# Designing a minibinder against a UspA family protein

The target is a nucleotide-binding universal stress protein of the UspA family, from Burkholderiales.

Target sequence: MSAAECLVMKNAPRKPYRRVLIAVDGSGNSDCQIRQAHELAPDAELIVVHAMDHYQGNRAGFSNAFDDELRELRIRQHERALDMMTRLLENCGVPLRKAVKVAEFGHAPELILDKERQFAADLVVIGQASKSWFRRLFFGGTTSRILARTQCDVLIVPAKEHGLTGTM

Starting binder: MRELRVEELDPEDPRFKRALAHYRRTGQPIVFWVEYKGKWVELLLERDPKTGKPVIRVLREED

The predicted pose of the binder on its target:
């Protein structure tokens, strides 16, 4: 079965999308999300959003808010996320002028819903979780929550499988 | 070295209003475009770690 995009329409059709929110995780699927958004809405402003984990595999201190070392790590995480989003746009041939870039610490579904409202997006682009059954268990309910709670159309771009699946 | 103060931007520009709202809500950086003095400019709005105040940096300019 081919991995096809799925557009869930919640609104009456007939006008071009003006503000497209694209939730990227930096994986190999992020390019496809940006390309599909740009093809579907070539004149739209793109709002590229990335949800960052608080602890990039570093440490789990619970009194972490104003530690100088932790603050520096968070600054570098923001810089890396913004750089990643710039590189994705450039690699996809999308003019940078079309894009707002936002990196924020938080849980991706709630961030996506918050930014939809904040930026008045009329299309949200999300990726589907990888084929790992563990990740499908996590994100299966997440996609459903986003679809149930968004007010705008949603484009779901399936995860592209490549050499990472191995021969198992 | 290219910085702008918040008051140099048009407070009615919808792109700037959304960026400022993001910054005020989250304290986290945002990159956005506005038209400024006849050019399109890409700006970074972020918290200056030395002063704690917002700073706007010019990343790119286009015609």

All structures and binding outcomes here are computed predictions, and none comes from an experiment.

## 1. Mutant p.Ile30Gln

Ile30, on the binder's second strand, rests against the target's hydrophobic Val100, Val102 and Phe119. With p.Ile30Gln, predicted binding improves, and this mutant becomes the running best.

Gln30 hydrogen-bonds to target Glu104, and binder Gln28 gains packing against target Phe105. These gains may outweigh the losses, which include the hydrophobic contacts and a backbone hydrogen bond between binder Val31 and target Lys101.

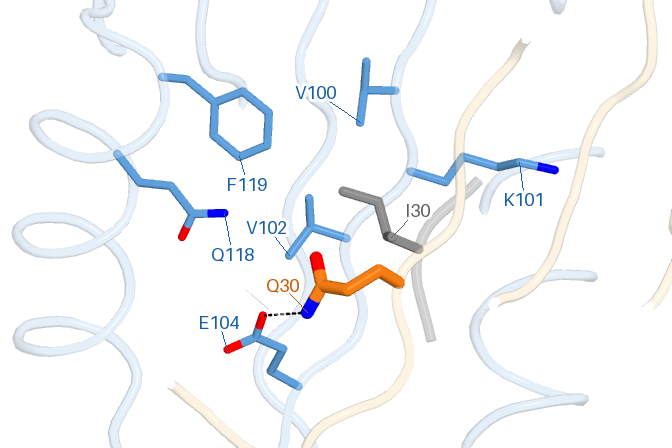
The p.Ile30Gln site, with the old side chain gray, the new one orange, and target residues including Val102, Glu104 and Phe119 blue. Dashes in these pictures mark polar contacts in a single prediction; some don't hold up in repeat predictions, and the text doesn't count them.

## 2. Mutant p.Thr26Tyr/p.Trp33Gly

Thr26, in the binder's first helix, grazes target Glu104. Binder Trp33, on the second strand, lies against target Leu96 and Arg97 and hydrogen-bonds to the Leu96 backbone. Modelled binding with p.Thr26Tyr/p.Trp33Gly worsens sharply, and both mutations are dropped.

No reliable bound arrangement emerges. Glycine can replace neither the indole's surface nor its hydrogen bond, a plausible cause, although the tyrosine may also contribute.

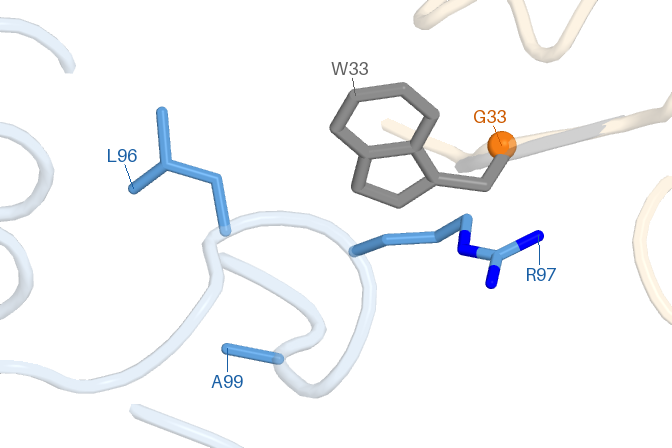
The p.Trp33Gly mutation laid onto the earlier design's pose, beside target Leu96, Arg97 and Ala99.

## 3. Mutant p.Gln28Tyr

The binder's loop residue Gln28 touches target Glu104 and Phe105 and hydrogen-bonds to the latter's backbone. The p.Gln28Tyr variant is predicted to bind far less avidly than the running best and is set aside.

Its position on the target is uncertain. A rigid aromatic ring may fit poorly where the flexible amide reaches the target backbone.

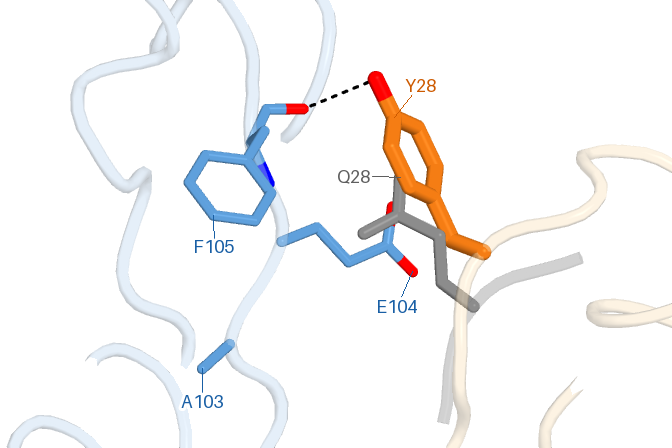
The p.Gln28Tyr site with target Ala103, Glu104 and Phe105.

## 4. Mutant p.Val31Ile

Val31, on the binder's second strand, contacts Leu82 in a target helix. The p.Val31Ile variant's computed grip on the target is much looser than before, so valine stays.

The complex cannot be modelled with confidence. Isoleucine adds only a methylene group, which suggests that there is very little spare room here.

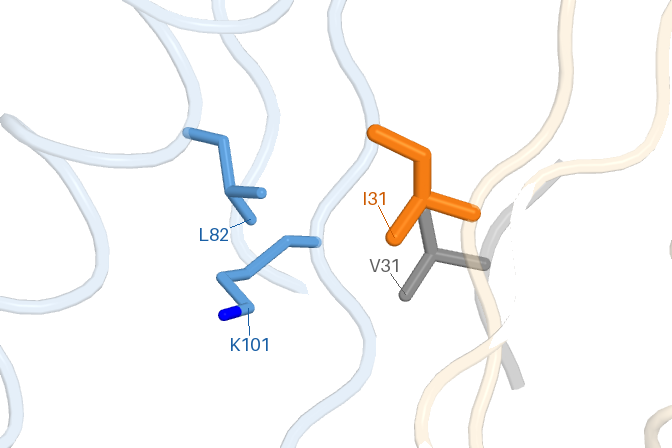
The p.Val31Ile site with target Leu82 and Lys101.

## 5. Mutant p.Arg60Phe

Arg60, on the binder's fourth strand, leans on target Leu96 and sits near the similarly charged target Lys101. In the p.Arg60Phe variant, predicted recognition of the target is far poorer, and arginine is retained.

No dependable pose appears, even though a possible repulsion is gone. The site may need a long, flexible, polar side chain more than it needs relief from like charges.

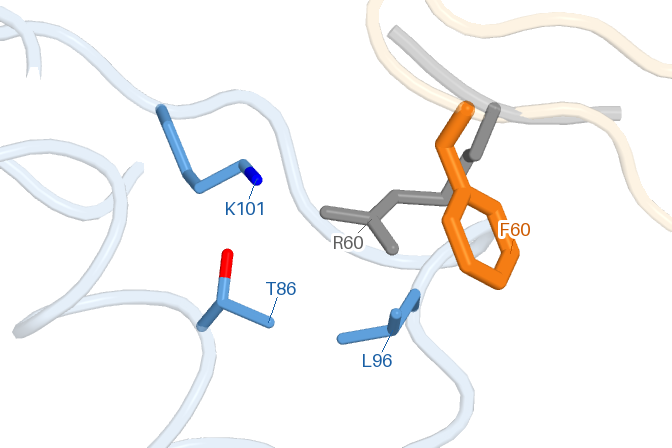
The p.Arg60Phe site with target Thr86, Leu96 and Lys101.

## 6. Mutant p.Arg18Gly

Arg18, in the binder's first helix, forms a salt bridge with target Glu45 and touches target Phe119. Modelled engagement of the target by the p.Arg18Gly variant wanes steeply, and the mutation is discarded.

The new contacts cannot be assigned. Glycine removes the charged side chain and tends to destabilize helices, so either effect could be responsible.

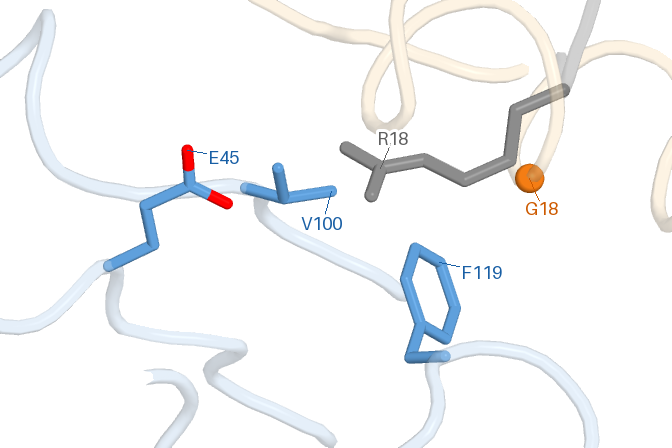
The p.Arg18Gly site with target Glu45, Val100 and Phe119.

## 7. Mutant p.Arg25His/p.Arg60Val

The binder's helical Arg25 pairs with target Asp114, hydrogen-bonds to target Gln118 and lies near target Lys115. Binder Arg60 contacts target Leu96. On making p.Arg25His/p.Arg60Val, predicted binding suffers badly, and the running best stands.

The mutant finds no convincing placement. Both replacements shorten the side chain and largely remove its charge. The result fits a preference for arginine at position 60, but does not separate the two mutations.

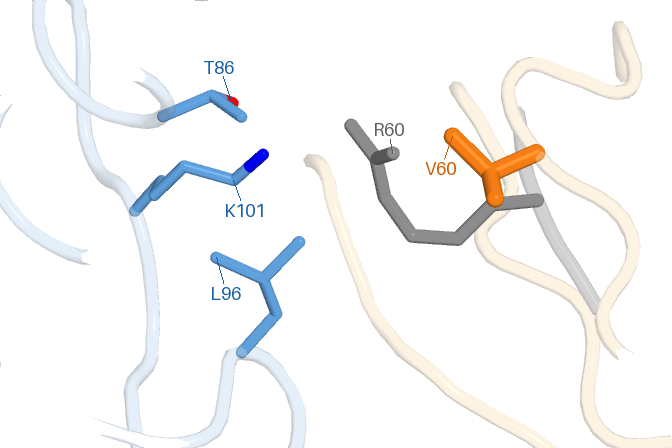
The p.Arg60Val site with target Thr86, Leu96 and Lys101.

## 8. Mutant p.Trp33Phe/p.Glu42Gln/p.Glu62Lys

Along the binder's strands, Trp33 covers target Leu96 and Arg97, Glu42 forms a salt bridge with target Lys101, and Glu62 brushes target Arg97. Computed binding with p.Trp33Phe/p.Glu42Gln/p.Glu62Lys worsens greatly, and none of the three is kept.

There is no trustworthy complex to inspect. Phenylalanine lacks the indole's hydrogen-bond donor, glutamine cannot form a salt bridge, and lysine brings positive charge near an arginine. Any of these could matter.

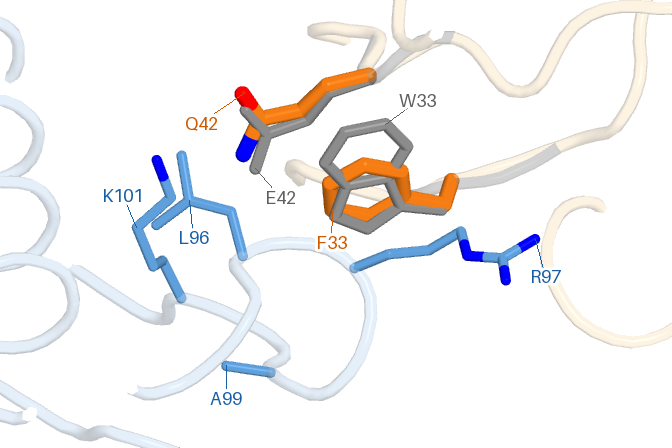
The p.Trp33Phe/p.Glu42Gln mutations laid onto the earlier design's pose, beside target Leu96, Arg97 and Lys101.

## 9. Mutant p.Gln30His/p.Leu44Thr

Binder Gln30 hydrogen-bonds to target Glu104, while Leu44, on the binder's third strand, just reaches target His78. The p.Gln30His/p.Leu44Thr variant is expected to bind much less avidly than the running best and is not carried forward.

Its binding geometry is unresolved. Histidine may miss the hydrogen bond that glutamine makes, or threonine may offer too little nonpolar surface.

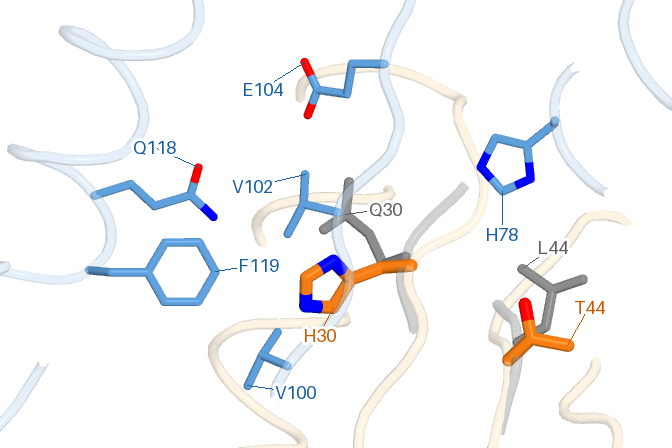
The p.Gln30His/p.Leu44Thr sites with target residues including His78, Val102 and Glu104.

## 10. Mutant p.Arg25Asn/p.Gln28Lys

Binder Arg25 interacts with target Asp114 and Gln118, close to the positive target Lys115. Binder Gln28 contacts target Glu104 and Phe105. The p.Arg25Asn/p.Gln28Lys variant's predicted grip is tighter than before, and both mutations join Gln30 in the running best.

Asn25 makes no lasting contact, and Lys28 lies against target Glu104, which loses its hydrogen bond to binder Gln30. Binder Arg15 and His22 gain hydrogen bonds to the target backbone at Arg97 and Gln118, respectively. Moving positive charge away from the target's Lys115 and toward its Glu104 may help, though neither mutation is tested alone.

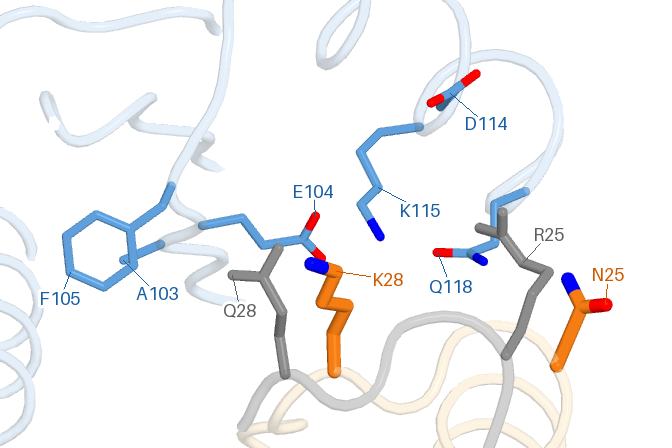
The p.Arg25Asn/p.Gln28Lys sites with target residues including Glu104, Asp114, Lys115 and Gln118.

## 11. Mutant p.Lys28Tyr/p.Pro49Ala

In the binder's loops, Lys28 meets target Glu104 and Pro49 meets target Arg71. In the p.Lys28Tyr/p.Pro49Ala variant, modelled recognition is much poorer, and the running best is unchanged.

No clear docking arrangement results. Tyrosine at position 28 also fares poorly alone in mutant 3, making it the likelier cause, although losing proline could loosen the other loop.

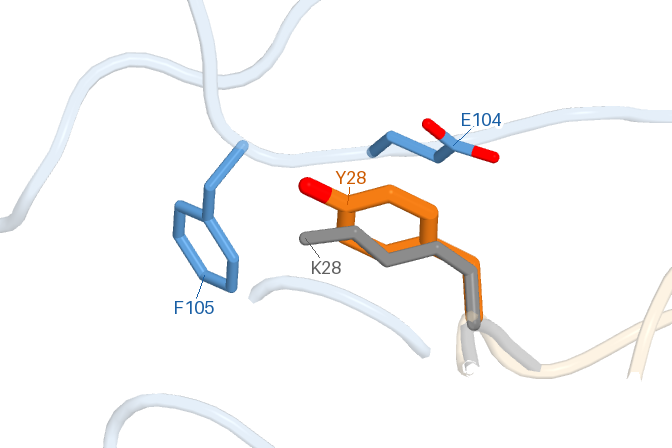
The p.Lys28Tyr mutation laid onto the earlier design's pose, beside target Glu104 and Phe105.

## 12. Mutant p.Val31Ala/p.Leu59Phe

Binder Val31 rests on target Leu82, which Leu59, on the binder's fourth strand, only skims. Predicted engagement by the p.Val31Ala/p.Leu59Phe variant wanes severely, and the pair is rejected.

The mutant cannot be placed reliably. Shrinking one side chain while enlarging another may spoil the fit around that target leucine, but the pair does not reveal which change is responsible.

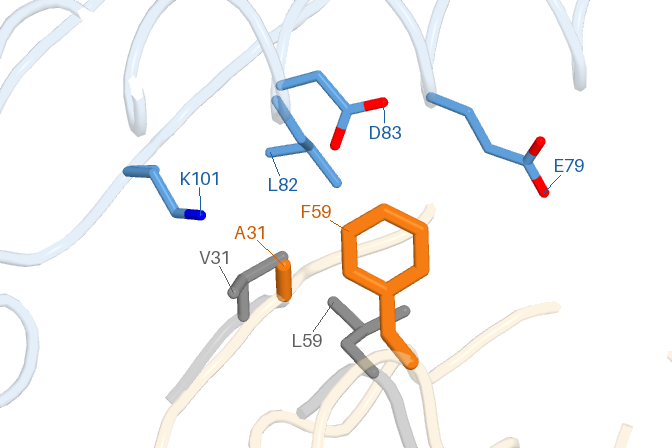
The p.Val31Ala/p.Leu59Phe sites with target Glu79, Leu82, Asp83 and Lys101.

## 13. Mutant p.His22Tyr/p.Gln30Ile/p.Val31Ala

The binder's helical His22 touches target Gln118 and Phe119 and hydrogen-bonds to the Gln118 backbone. Binder Gln30 now has no stable partner, and binder Val31 contacts target Leu82. With p.His22Tyr/p.Gln30Ile/p.Val31Ala, computed binding improves, and all three mutations enter the running best.

Tyr22 lies against target Val102 and Phe119 and hydrogen-bonds to target Glu104 and Lys115. The restored Ile30 covers target Val100, Val102 and Phe119. Ala31 touches target Lys101 and regains the backbone hydrogen bond to it. Binder Leu44 picks up target Leu82, while binder Pro49 and Arg60 leave target Arg71 and Leu96, respectively.

Tyrosine may supply the polar bonding that glutamine once offered, leaving isoleucine to fill the hydrophobic patch, while alanine may let the strands approach. Credit belongs to the combination, since Ala31 also occurs in mutant 12 and Ile30 is bettered by glutamine in mutant 1.

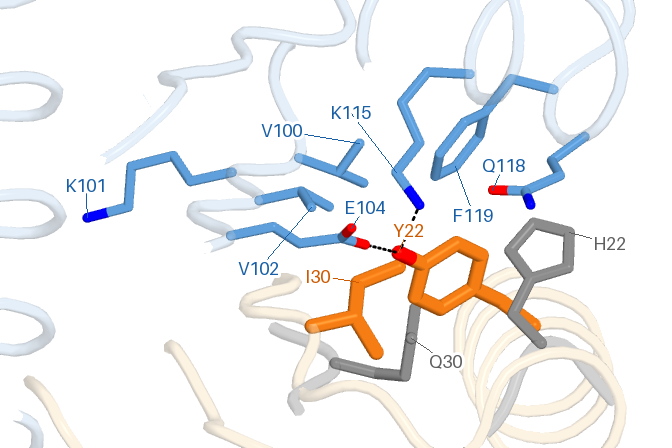
The p.His22Tyr/p.Gln30Ile sites with target residues including Val100, Val102, Glu104, Lys115 and Phe119.

## 14. Mutant p.Glu8Asp/p.Glu35Pro

Neither Glu8, in a binder loop, nor Glu35, on its second strand, makes a persistent contact with the target. Predicted binding with p.Glu8Asp/p.Glu35Pro holds at about the same level, and the running best is kept.

The replacements also stay clear of the target. That probably explains the tolerance, even for proline, which often disrupts strands.

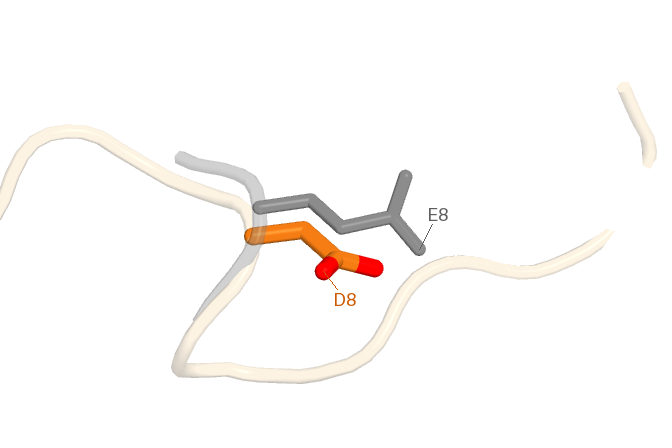
The p.Glu8Asp site, with no target residue near enough to draw.

## 15. Mutant p.Glu3Tyr/p.Tyr36His

Glu3 and Tyr36, on the binder's first and second strands, have no regular partners on the target. The p.Glu3Tyr/p.Tyr36His variant is expected to bind about as well as the running best and does not replace it.

Neither new residue joins the interface, which likely explains the neutral result. Binder Arg60 regains contact with target Leu96, without evident benefit.

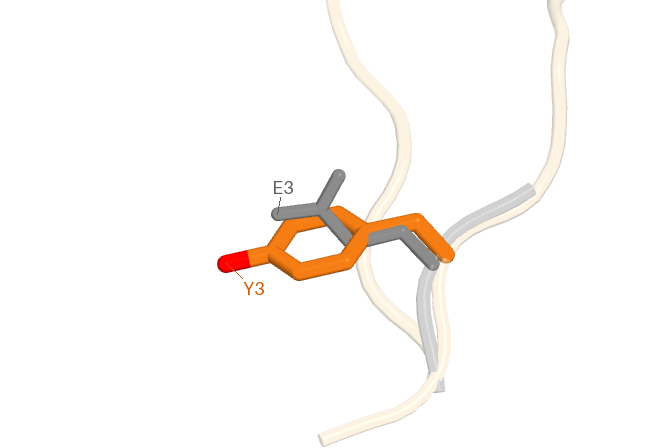
The p.Glu3Tyr site, with no target residue close enough to show.

## 16. Mutant p.Pro29His

Pro29, in the loop leading into the binder's second strand, sits against target His78. The p.Pro29His variant's modelled grip is far looser than before, so proline stays.

No credible bound structure emerges. Proline offers a compact ring and restricts the backbone, so it may both fit the target histidine and position the adjoining strand.

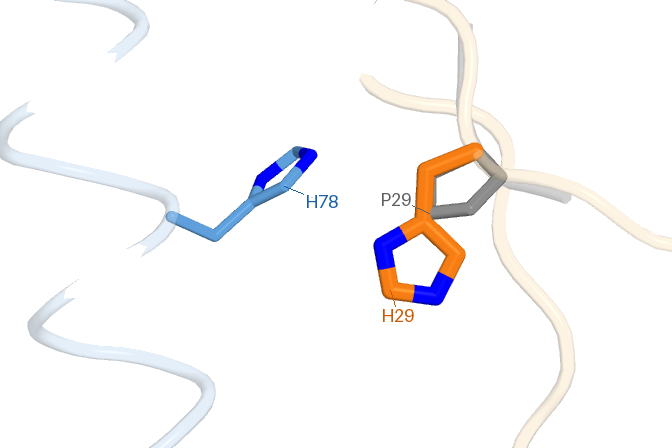
The p.Pro29His site with target His78.

## 17. Mutant p.Pro29Met/p.Ile30Val/p.Arg60His

Binder Pro29 contacts target His78, and binder Ile30 covers target Val100, Val102 and Phe119. Binder Arg60 now touches and hydrogen-bonds to target Thr86. In the p.Pro29Met/p.Ile30Val/p.Arg60His variant, predicted recognition is much poorer, and the mutations are dropped.

The pose is too uncertain to yield contacts. Losing Pro29 or Arg60 is costly in earlier single mutants, and valine offers less hydrophobic surface than isoleucine, so all three changes may contribute.

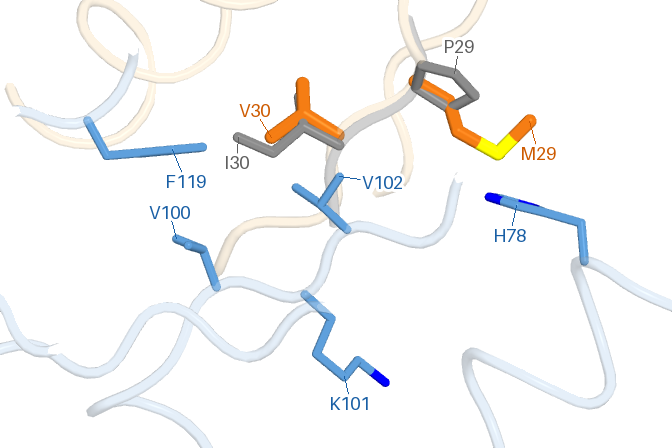
The p.Pro29Met/p.Ile30Val mutations laid onto the earlier design's pose, beside target residues including His78, Val100, Val102 and Phe119.

## The final design and the target's preferences

The best design overall is mutant 13, whose predicted binding is far better than that of the starting binder and whose interface is modelled with confidence. It carries p.His22Tyr/p.Arg25Asn/p.Gln28Lys/p.Val31Ala, with position 30 back at its original isoleucine.

Final binder: MRELRVEELDPEDPRFKRALAYYRNTGKPIAFWVEYKGKWVELLLERDPKTGKPVIRVLREED

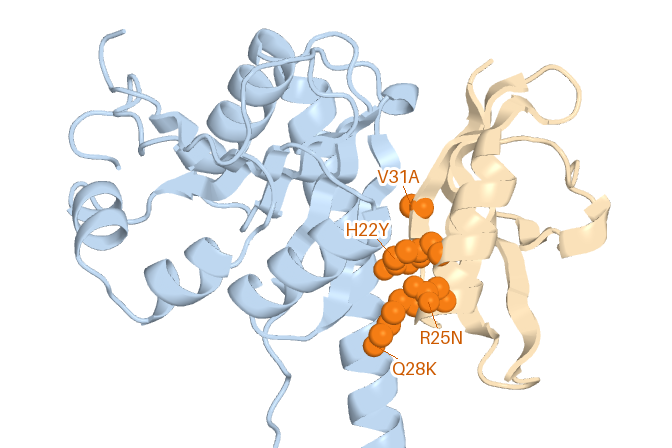
The final complex, with the target pale blue, the binder pale orange, and side chains that differ from the start as orange spheres.

The predictions favor a binder that bonds its second strand to the target backbone at Lys101 and covers the target's Val100, Val102 and Phe119. The preferred binder combination is a small Ala31, a hydrophobic Ile30 and an aromatic Tyr22 that also hydrogen-bonds to target Glu104 and Lys115. Nearby, the predictions favor the binder's positive Lys28, beside target Glu104, together with its neutral Asn25.

Around this center, single mutants support keeping binder Arg18 for target Glu45, the rigid Pro29 for target His78, and the long, polar Arg60 for target Thr86. Binder Trp33, on target Leu96 and Arg97, and the acidic Glu42, paired with target Lys101, also appear worth keeping, though they are changed only alongside other residues.

On the binder, the predictions disfavor tyrosine at 28, extra bulk at 31, glycine at 18, and the tested replacements of Pro29 and Arg60. The mutations at positions 3, 8, 35 and 36, outside the interface, leave expected binding about where it is.